A binder for this site on the 50S ribosomal protein L7Ae-like protein from Eubacteriaceae faced a mixed chemical problem. The target's strands presented both hydrophobic side chains, which favor being covered, and backbone groups, which need hydrogen-bonding partners, with charged residues nearby. The binder was a nanobody, numbered here sequentially along its chain, as is the target. All complexes were computer models, and every outcome drawn from them is a prediction rather than a measurement.

Target sequence: MPNGSLMKIDVETFKSSPKVIGLNQTMKKMRKDEIRFVVLAEDCDAHIAETVKEACKTHQVHCIVAGTKAEIGKACEIDRPAAVIGFLDE

Starting nanobody: EVQLVESGGGLVQAGGSLRLSCAASGSLSNIRVMGWYRQAPGKQRVVVASIFTGGVKFYSNSVKGRFTISRDNAKNTVYLQMNSLKPEDTAVYYCWLEKRSGTQYWGQGTQVTVSS

The two are predicted to dock like this:
């Protein structure tokens, strides 16, 4: 699956899978080779999106563009939008 | 060294259902993601659905709510349940697998034809 592909989230499986929320935590885990793939919001700030896509390319991690920040926050059951989700390697 | 074999395609009336299967064999360690692509006549091959190791699923906008991807880990088989089929779903459907290394494997495809 190409990096940056636009997709729609399956909320149930999104909620139940181990993950970290946010750019900083995702980057920390990625440097430790602990990220299986990254979800990036379709309305993510351009600077953040570029940073994440470059990091994913460097670490050979899939980056999937799926959902708005609002949809992602809701799928993660938090009370705010989220732009970047790092799904943990298990 | 991975083989993917699709089955379940065919001709179906609009509003009908089909279930596609993809059996994976060979060297199956380190799978990151499996999924389905489709290619309609005269169009590019596009993603339909994917399922990552760990179970997180994604769908294209055109199939969300109608199609369901699932995986049987014991059989190394991925499925695509296609409900409420439309003529626009007519395409060759390809099974696809990517390893953590980035290496990708493709099936030969199965034809799905949806008639009015």
């Amino acid at each position: 699956m190409p990096n940056g592909s636009l997709m729609k989230i399956d909320v149930e499986t999104f909620k139940s899978s181990p993950k970290v929320i946010g750019l900083n935590q995702t980057m920390k885990k990625m440097r430790k080779d602990e990220i299986r793939f990254v979800v990036l919001a379709e309305d993510c700030d351009a600077h953040i999106a570029e940073t994440v896509k470059e990091a994913c390319k460097t670490h050979q991690v899939h980056c999937i563009v799926a959902g708005t920040k609002a949809e992602i926050g809701k799928a993660c059951e938090i009370d705010r939008p989220a732009a970047v989700i790092g799904f943990l390697d298990e | 060294e991975v083989q993917l074999v699709e089955s379940g395609g065919g001709l179906v009336q609009a509003g009908g259902s089909l279930r596609l299967s993809c059996a994976a064999s060979g060297s199956l360690s380190n799978i990151r993601v499996m999924g389905w692509y489709r290619q309609a006549p005269g169009k590019q091959r596009v993603v339909v659905a994917s399922i990552f190791t760990g179970g997180v699923k994604f769908y294209s906008n055109s199939v969300k709510g109608r199609f369901t991807i699932s995986r049987d880990n014991a059989k190394n088989t991925v499925y695509l349940q296609m409900n409420s089929l439309k003529p626009e779903d007519t395409a060759v459907y390809y099974c696809w697998l990517e390893k953590r290394s980035g290496t990708q494997y493709w099936g030969q495809g199965t034809q799905v034809t949806v008639s009015s």

In the starting model, the nanobody's CDR2 loop lay across the target's hydrophobic residues and paired with the backbone of target Lys8 and Asp10. CDR1, CDR3 and the framework added further contacts. Each design was made from, and compared with, the best so far, called the incumbent.

## Design 1: positions 52 and 103

The first design swapped phenylalanine 52 to methionine in CDR2 and threonine 103 to valine in CDR3. Phe52 had packed against target Phe37, His62 and Ile64, while Thr103 had no steady contact.

The pair ranked higher and became the incumbent. Met52 kept Phe37 and Ile64 but left His62, and Val103 stayed off the target. Binder Arg32 lost its hydrogen bond to target Gln60, and binder Val56 and Phe58 lost contact with target Phe14 and Phe37, respectively. Flexible methionine may fit this hydrophobic patch more easily, but the contacts did not explain the gain, and neither swap was tested alone.

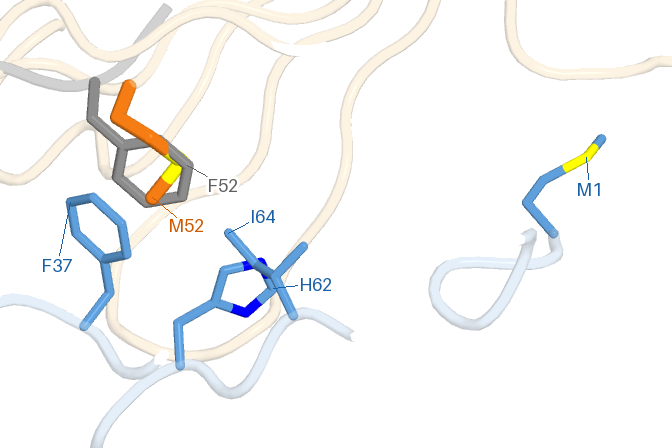
Phenylalanine 52 to methionine beside target Phe37, His62 and Ile64, with the old side chain gray, the new one orange and target residues blue. Only one of the repeated predictions is pictured each time, with dashes for its possible hydrogen bonds; the text follows the consensus of the predictions, so the two can differ.

## Design 2: positions 56 and 58

Two CDR2 swaps followed, valine 56 to tyrosine and phenylalanine 58 to tyrosine. Val56 had touched target Phe37 and Phe87, and Phe58 had rested on Met7, Ile9, Val39, Ile64 and Ala66.

Together they were predicted to diminish binding sharply, and no reliable pose emerged. Either the added bulk at 56 or a hydroxyl among the nonpolar groups around 58 could have been responsible.

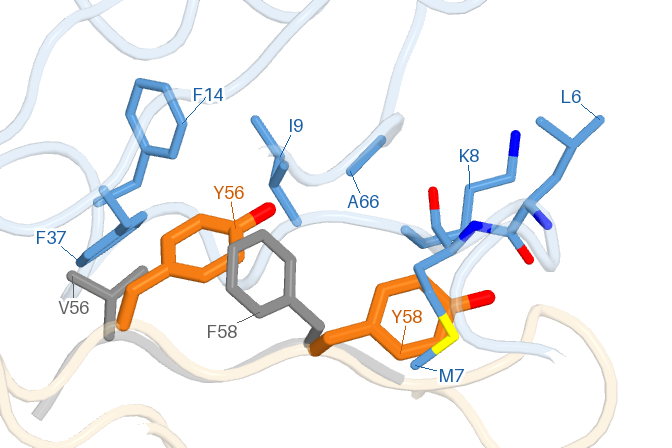
Valine 56 and phenylalanine 58 to tyrosine, overlaid on the earlier pose near target Ile9, Phe14 and Phe37.

## Design 3: positions 58 and 59

This design changed phenylalanine 58 to leucine and tyrosine 59 to threonine. Next to Phe58 and its hydrophobic patch, Tyr59 of CDR2 had made a backbone hydrogen bond with target Lys8 and packed on Asp10.

It ranked far lower, and the model could not place it with confidence. Both swaps replaced rings with smaller groups, which may have left too little surface for packing.

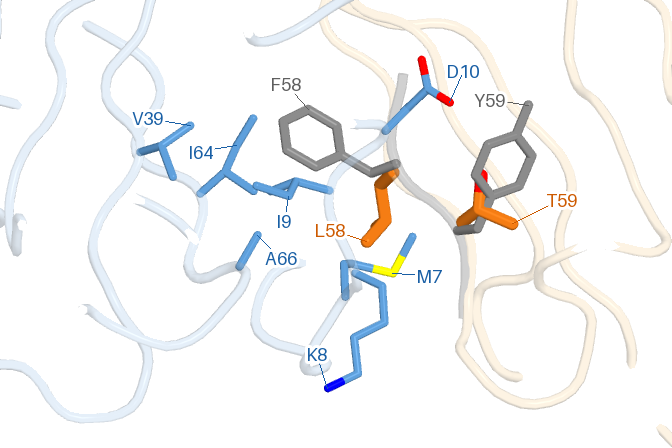
Phenylalanine 58 to leucine and tyrosine 59 to threonine, overlaid on the earlier pose near target Lys8, Ile9 and Asp10.

## Design 4: position 98

In CDR3, glutamate 98 was changed to glutamine. In the incumbent, Glu98 had only grazed target His62.

The swap was predicted to be helpful, and this design took over as incumbent, retaining Met52 and Val103. Gln98 also just brushed His62, but elsewhere target Glu90 gained a backbone hydrogen bond with binder Gly54 and a salt bridge with binder Arg100. Removing a negative charge may have eased the approach to the target's acidic C-terminal end.

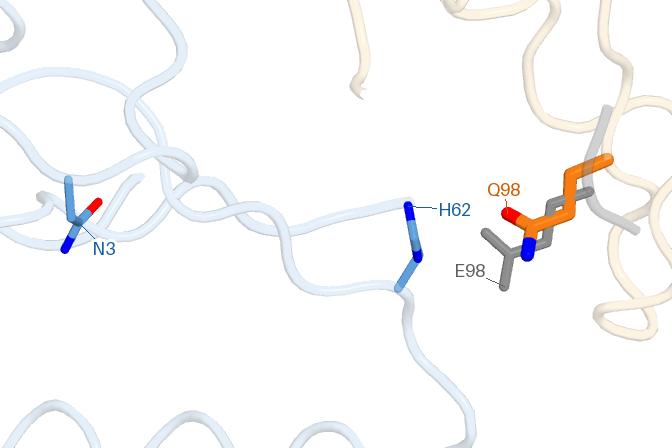
Glutamate 98 to glutamine, with target Asn3 and His62.

## Design 5: positions 50 and 58

Serine 50 to threonine, in CDR2, was paired with phenylalanine 58 to tyrosine. Ser50 had made only glancing contact with target Met7, and Phe58 now sat on Ile9, Val39, Ile64 and Ala66.

The combination was predicted to be very harmful, and its placement was uncertain. Burying a tyrosine hydroxyl was again a plausible cost, though threonine's extra methyl group could not be excluded.

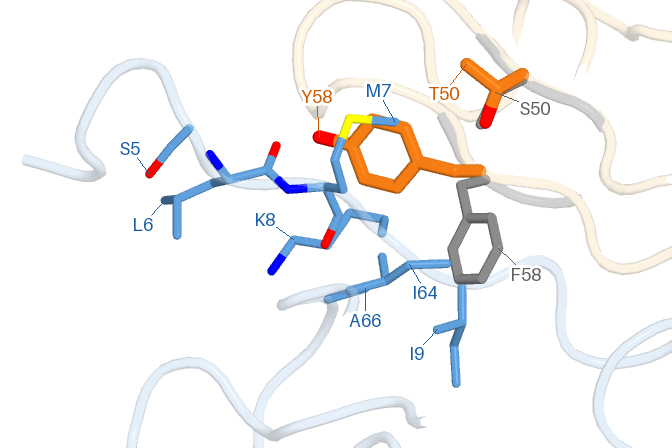
Serine 50 to threonine and phenylalanine 58 to tyrosine, overlaid on the earlier pose near target Met7, Ile9 and Ile64.

## Design 6: position 59

A single swap, tyrosine 59 to arginine, altered the residue that paired with the backbone of target Lys8 and lay against Asp10.

The design ranked much lower and had no dependable pose. Arginine can make the same backbone bond and might have attracted Asp10, so the result suggested that the tyrosine side chain itself mattered.

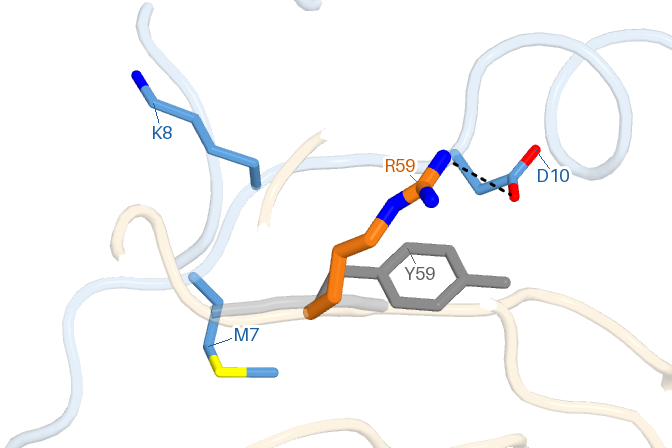
Tyrosine 59 to arginine, with target Met7, Lys8 and Asp10.

## Design 7: positions 54 and 58

Glycine 54 to glutamine, in CDR2, came with phenylalanine 58 to histidine. Gly54 had bonded to the backbone of target Glu90, while Phe58 had covered the patch around Ile9 and Val39.

Predicted binding fell steeply, with no convincing complex. Histidine's polar ring probably suited the patch poorly, and a side chain at 54 may also have strained the loop.

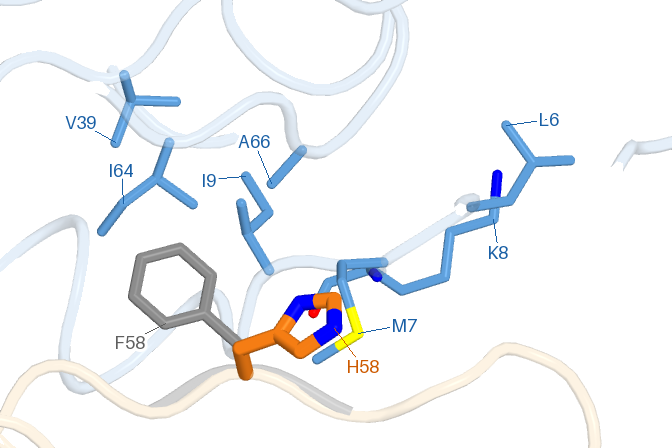
Phenylalanine 58 to histidine, overlaid on the earlier pose near target Ile9, Val39 and Ile64.

## Design 8: positions 58 and 98

Here phenylalanine 58 to leucine accompanied glutamine 98 to glutamate. Phe58 had packed on target Ile9, Val39, Ile64 and Ala66, whereas Gln98 had scarcely reached His62.

This design ranked far below the incumbent and yielded no trustworthy pose. Restoring Glu98 made it simply design 1 with Leu58, so the loss of the pose pointed to leucine. Hydrophobicity apparently was not enough without the ring's size and flat shape.

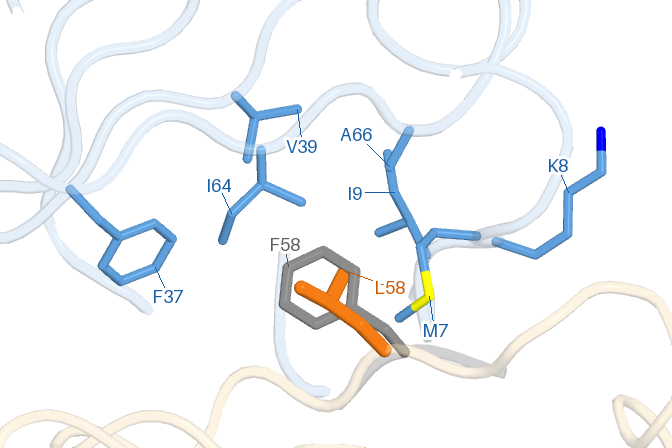
Phenylalanine 58 to leucine, with target Ile9, Val39, Ile64 and Ala66.

## Design 9: position 58

Phenylalanine 58 to glutamine was then tried alone, against the same nonpolar target residues.

The swap was predicted to diminish binding greatly, and the nanobody found no settled position. An amide probably could neither match the ring's packing nor satisfy its own hydrogen bonds there.

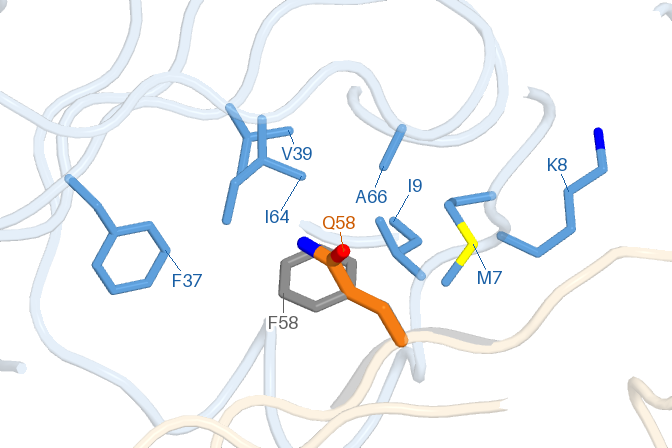
Phenylalanine 58 to glutamine, overlaid on the earlier pose near target Ile9, Val39 and Ile64.

## Design 10: position 54

Glycine 54 to glutamate added an acidic side chain where the binder's backbone had bonded to target Glu90.

The design ranked far lower. Glu54 formed a salt bridge with target Arg36 and packed on Phe37, and binder Arg32 regained its bond to target Gln60. However, the backbone bond to Glu90 disappeared, and binder Arg100 switched from Glu90 to target Asp89. The new side chain may have displaced Glu90 through bulk or charge, at a cost the added contacts did not repay.

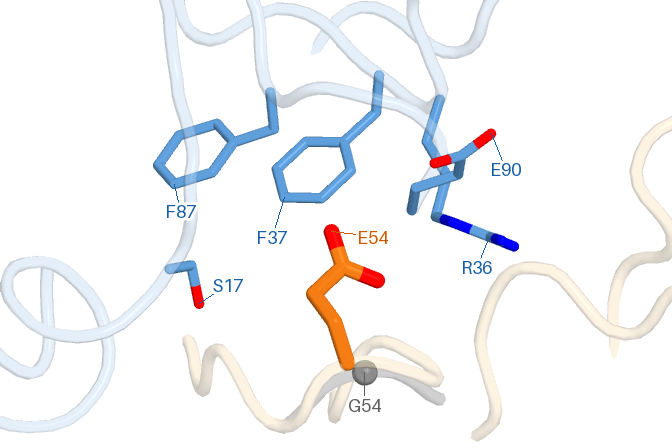
Glycine 54 to glutamate, with target Arg36, Phe37 and Glu90.

## Design 11: position 59

Tyrosine 59 to leucine put an aliphatic group in place of the ring that had leaned on target Asp10, beside the backbone bond to Lys8.

The change was predicted to be strongly harmful, leaving the pose unresolved. Like arginine, leucine perhaps could not reproduce the ring's packing along the strand.

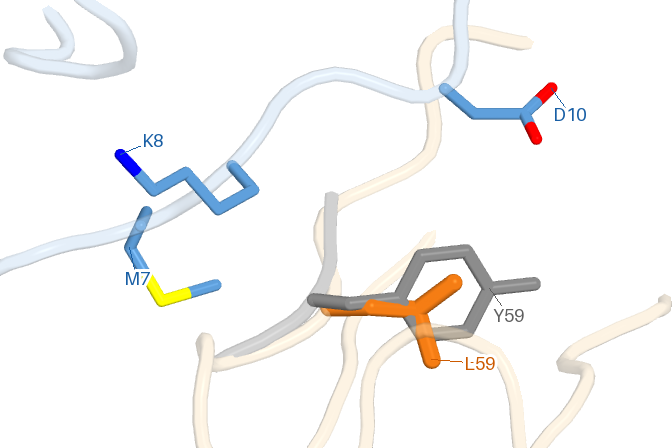
Tyrosine 59 to leucine, overlaid on the earlier pose near target Lys8 and Asp10.

## Design 12: positions 55 and 59

This design combined glycine 55 to aspartate with tyrosine 59 to aspartate, both in CDR2. Gly55 had lightly touched target Thr13 and Glu90, and Tyr59 had engaged Lys8 and Asp10.

It ranked much lower, without a credible pose. Besides removing the ring, the swaps put negative charges near Glu90 and Asp10, so repulsion may have contributed.

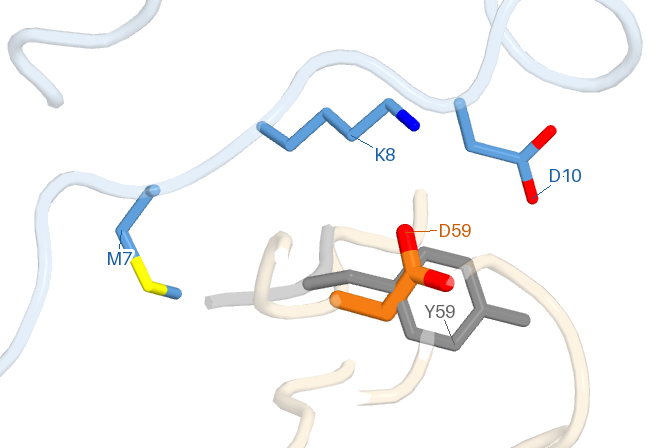
Tyrosine 59 to aspartate, with target Met7, Lys8 and Asp10.

## Design 13: position 57

In CDR2, lysine 57 was changed to tyrosine. Lys57 had packed against target Asp10 and Thr13 and hydrogen-bonded to both through its backbone.

The swap was predicted to diminish binding severely, and no pose could be trusted. A bulky, uncharged ring may have fitted poorly where a slender, positive chain had lain beside an acid.

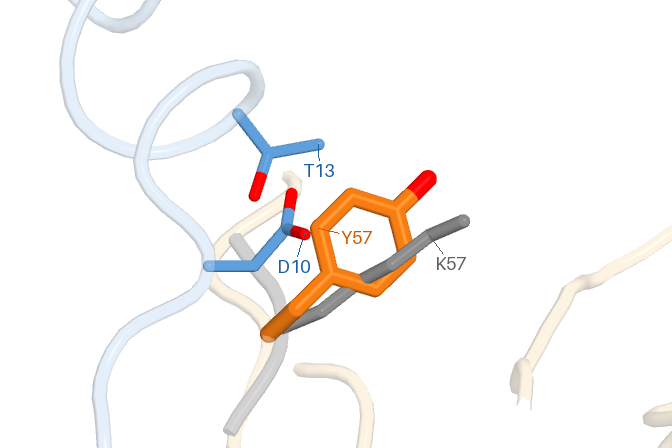
Lysine 57 to tyrosine, overlaid on the earlier pose near target Asp10 and Thr13.

## Design 14: position 32

Arginine 32 to lysine altered a CDR1 residue that had packed against target His62.

Although it preserved the charge, the design ranked far lower and could not be positioned reliably. Arginine's flat guanidinium group may stack on histidine in a way lysine cannot, though this modest contact hardly explained so large a drop.

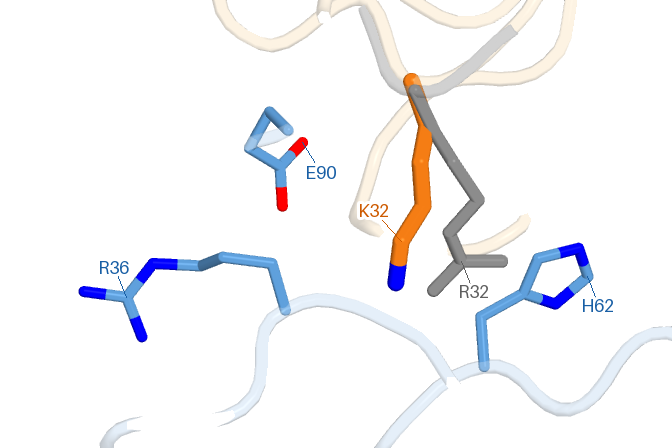
Arginine 32 to lysine, overlaid on the earlier pose near target Arg36, His62 and Glu90.

## Design 15: position 57

Lysine 57 to arginine exchanged one basic residue for another against target Asp10 and Thr13.

This was predicted to be highly harmful, again with no clear pose. Charge alone apparently did not suffice; arginine, like tyrosine, may have been too broad to let the backbones meet.

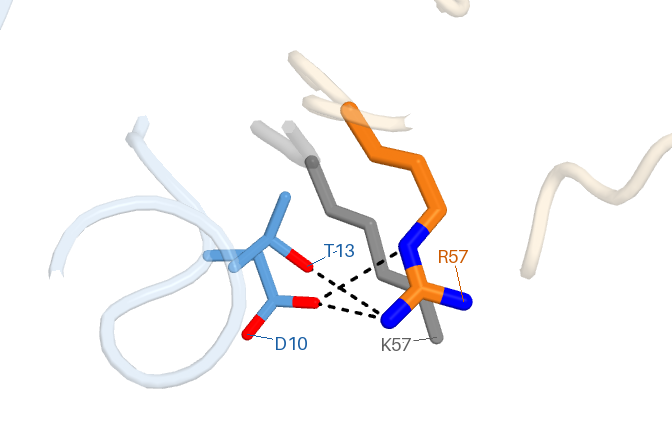
Lysine 57 to arginine, with target Asp10 and Thr13.

## Design 16: positions 56 and 57

Valine 56 to serine was combined with lysine 57 to glutamine. In the incumbent, Val56 had nestled against target Phe14, Phe37 and Phe87, and Lys57 had lain along Asp10 and Thr13.

The pair ranked far lower, and its pose remained undetermined. Serine offered little to those aromatic rings, and glutamine lacked lysine's reach and charge; either could have mattered.

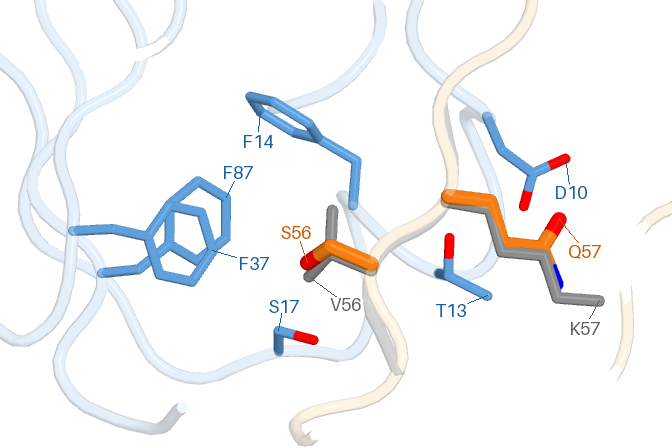
Valine 56 to serine and lysine 57 to glutamine, overlaid on the earlier pose near target Asp10, Thr13, Phe14, Phe37 and Phe87.

## What the target wants from a binder

Design 4, carrying Met52, Gln98 and Val103, was the best overall. It ranked far higher than the starting nanobody, although its predicted interface was only moderately confident.

Final nanobody: EVQLVESGGGLVQAGGSLRLSCAASGSLSNIRVMGWYRQAPGKQRVVVASIMTGGVKFYSNSVKGRFTISRDNAKNTVYLQMNSLKPEDTAVYYCWLQKRSGVQYWGQGTQVTVSS

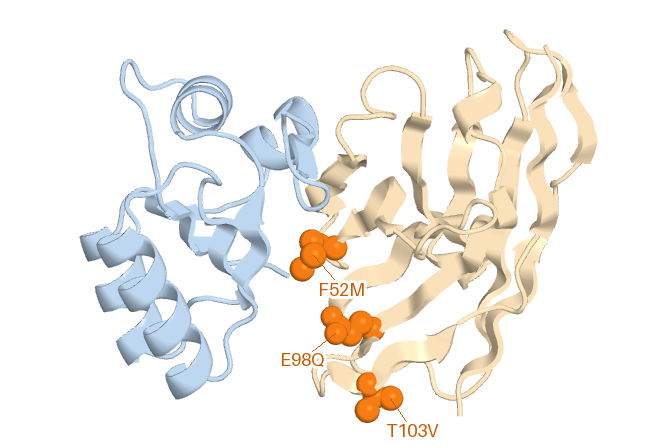
The whole final complex, with the target pale blue, the binder pale orange and the side chains that differ from the start as orange spheres.

The predictions favored an interface carried by CDR2, with its backbone paired to target Lys8 and Asp10. They favored phenylalanine at binder position 58 over target Ile9, Val39, Ile64 and Ala66, flanked by a slender lysine at 57 and a tyrosine at 59. Hydrophobic Met52 and Val56 covered the region around target Phe37, although neither position was varied alone.

At the edges, the models preferred arginine at 32 against target His62, neutral glutamine over glutamate at 98, and glycine at 54, where the backbone joined binder Arg100 in holding target Glu90. They argued against acidic additions to CDR2, smaller or more polar residues at 58, and removal of the ring at 59. Even exchanging lysine and arginine, at 32 or 57, was predicted to diminish binding greatly, so shape appeared to matter as well as charge.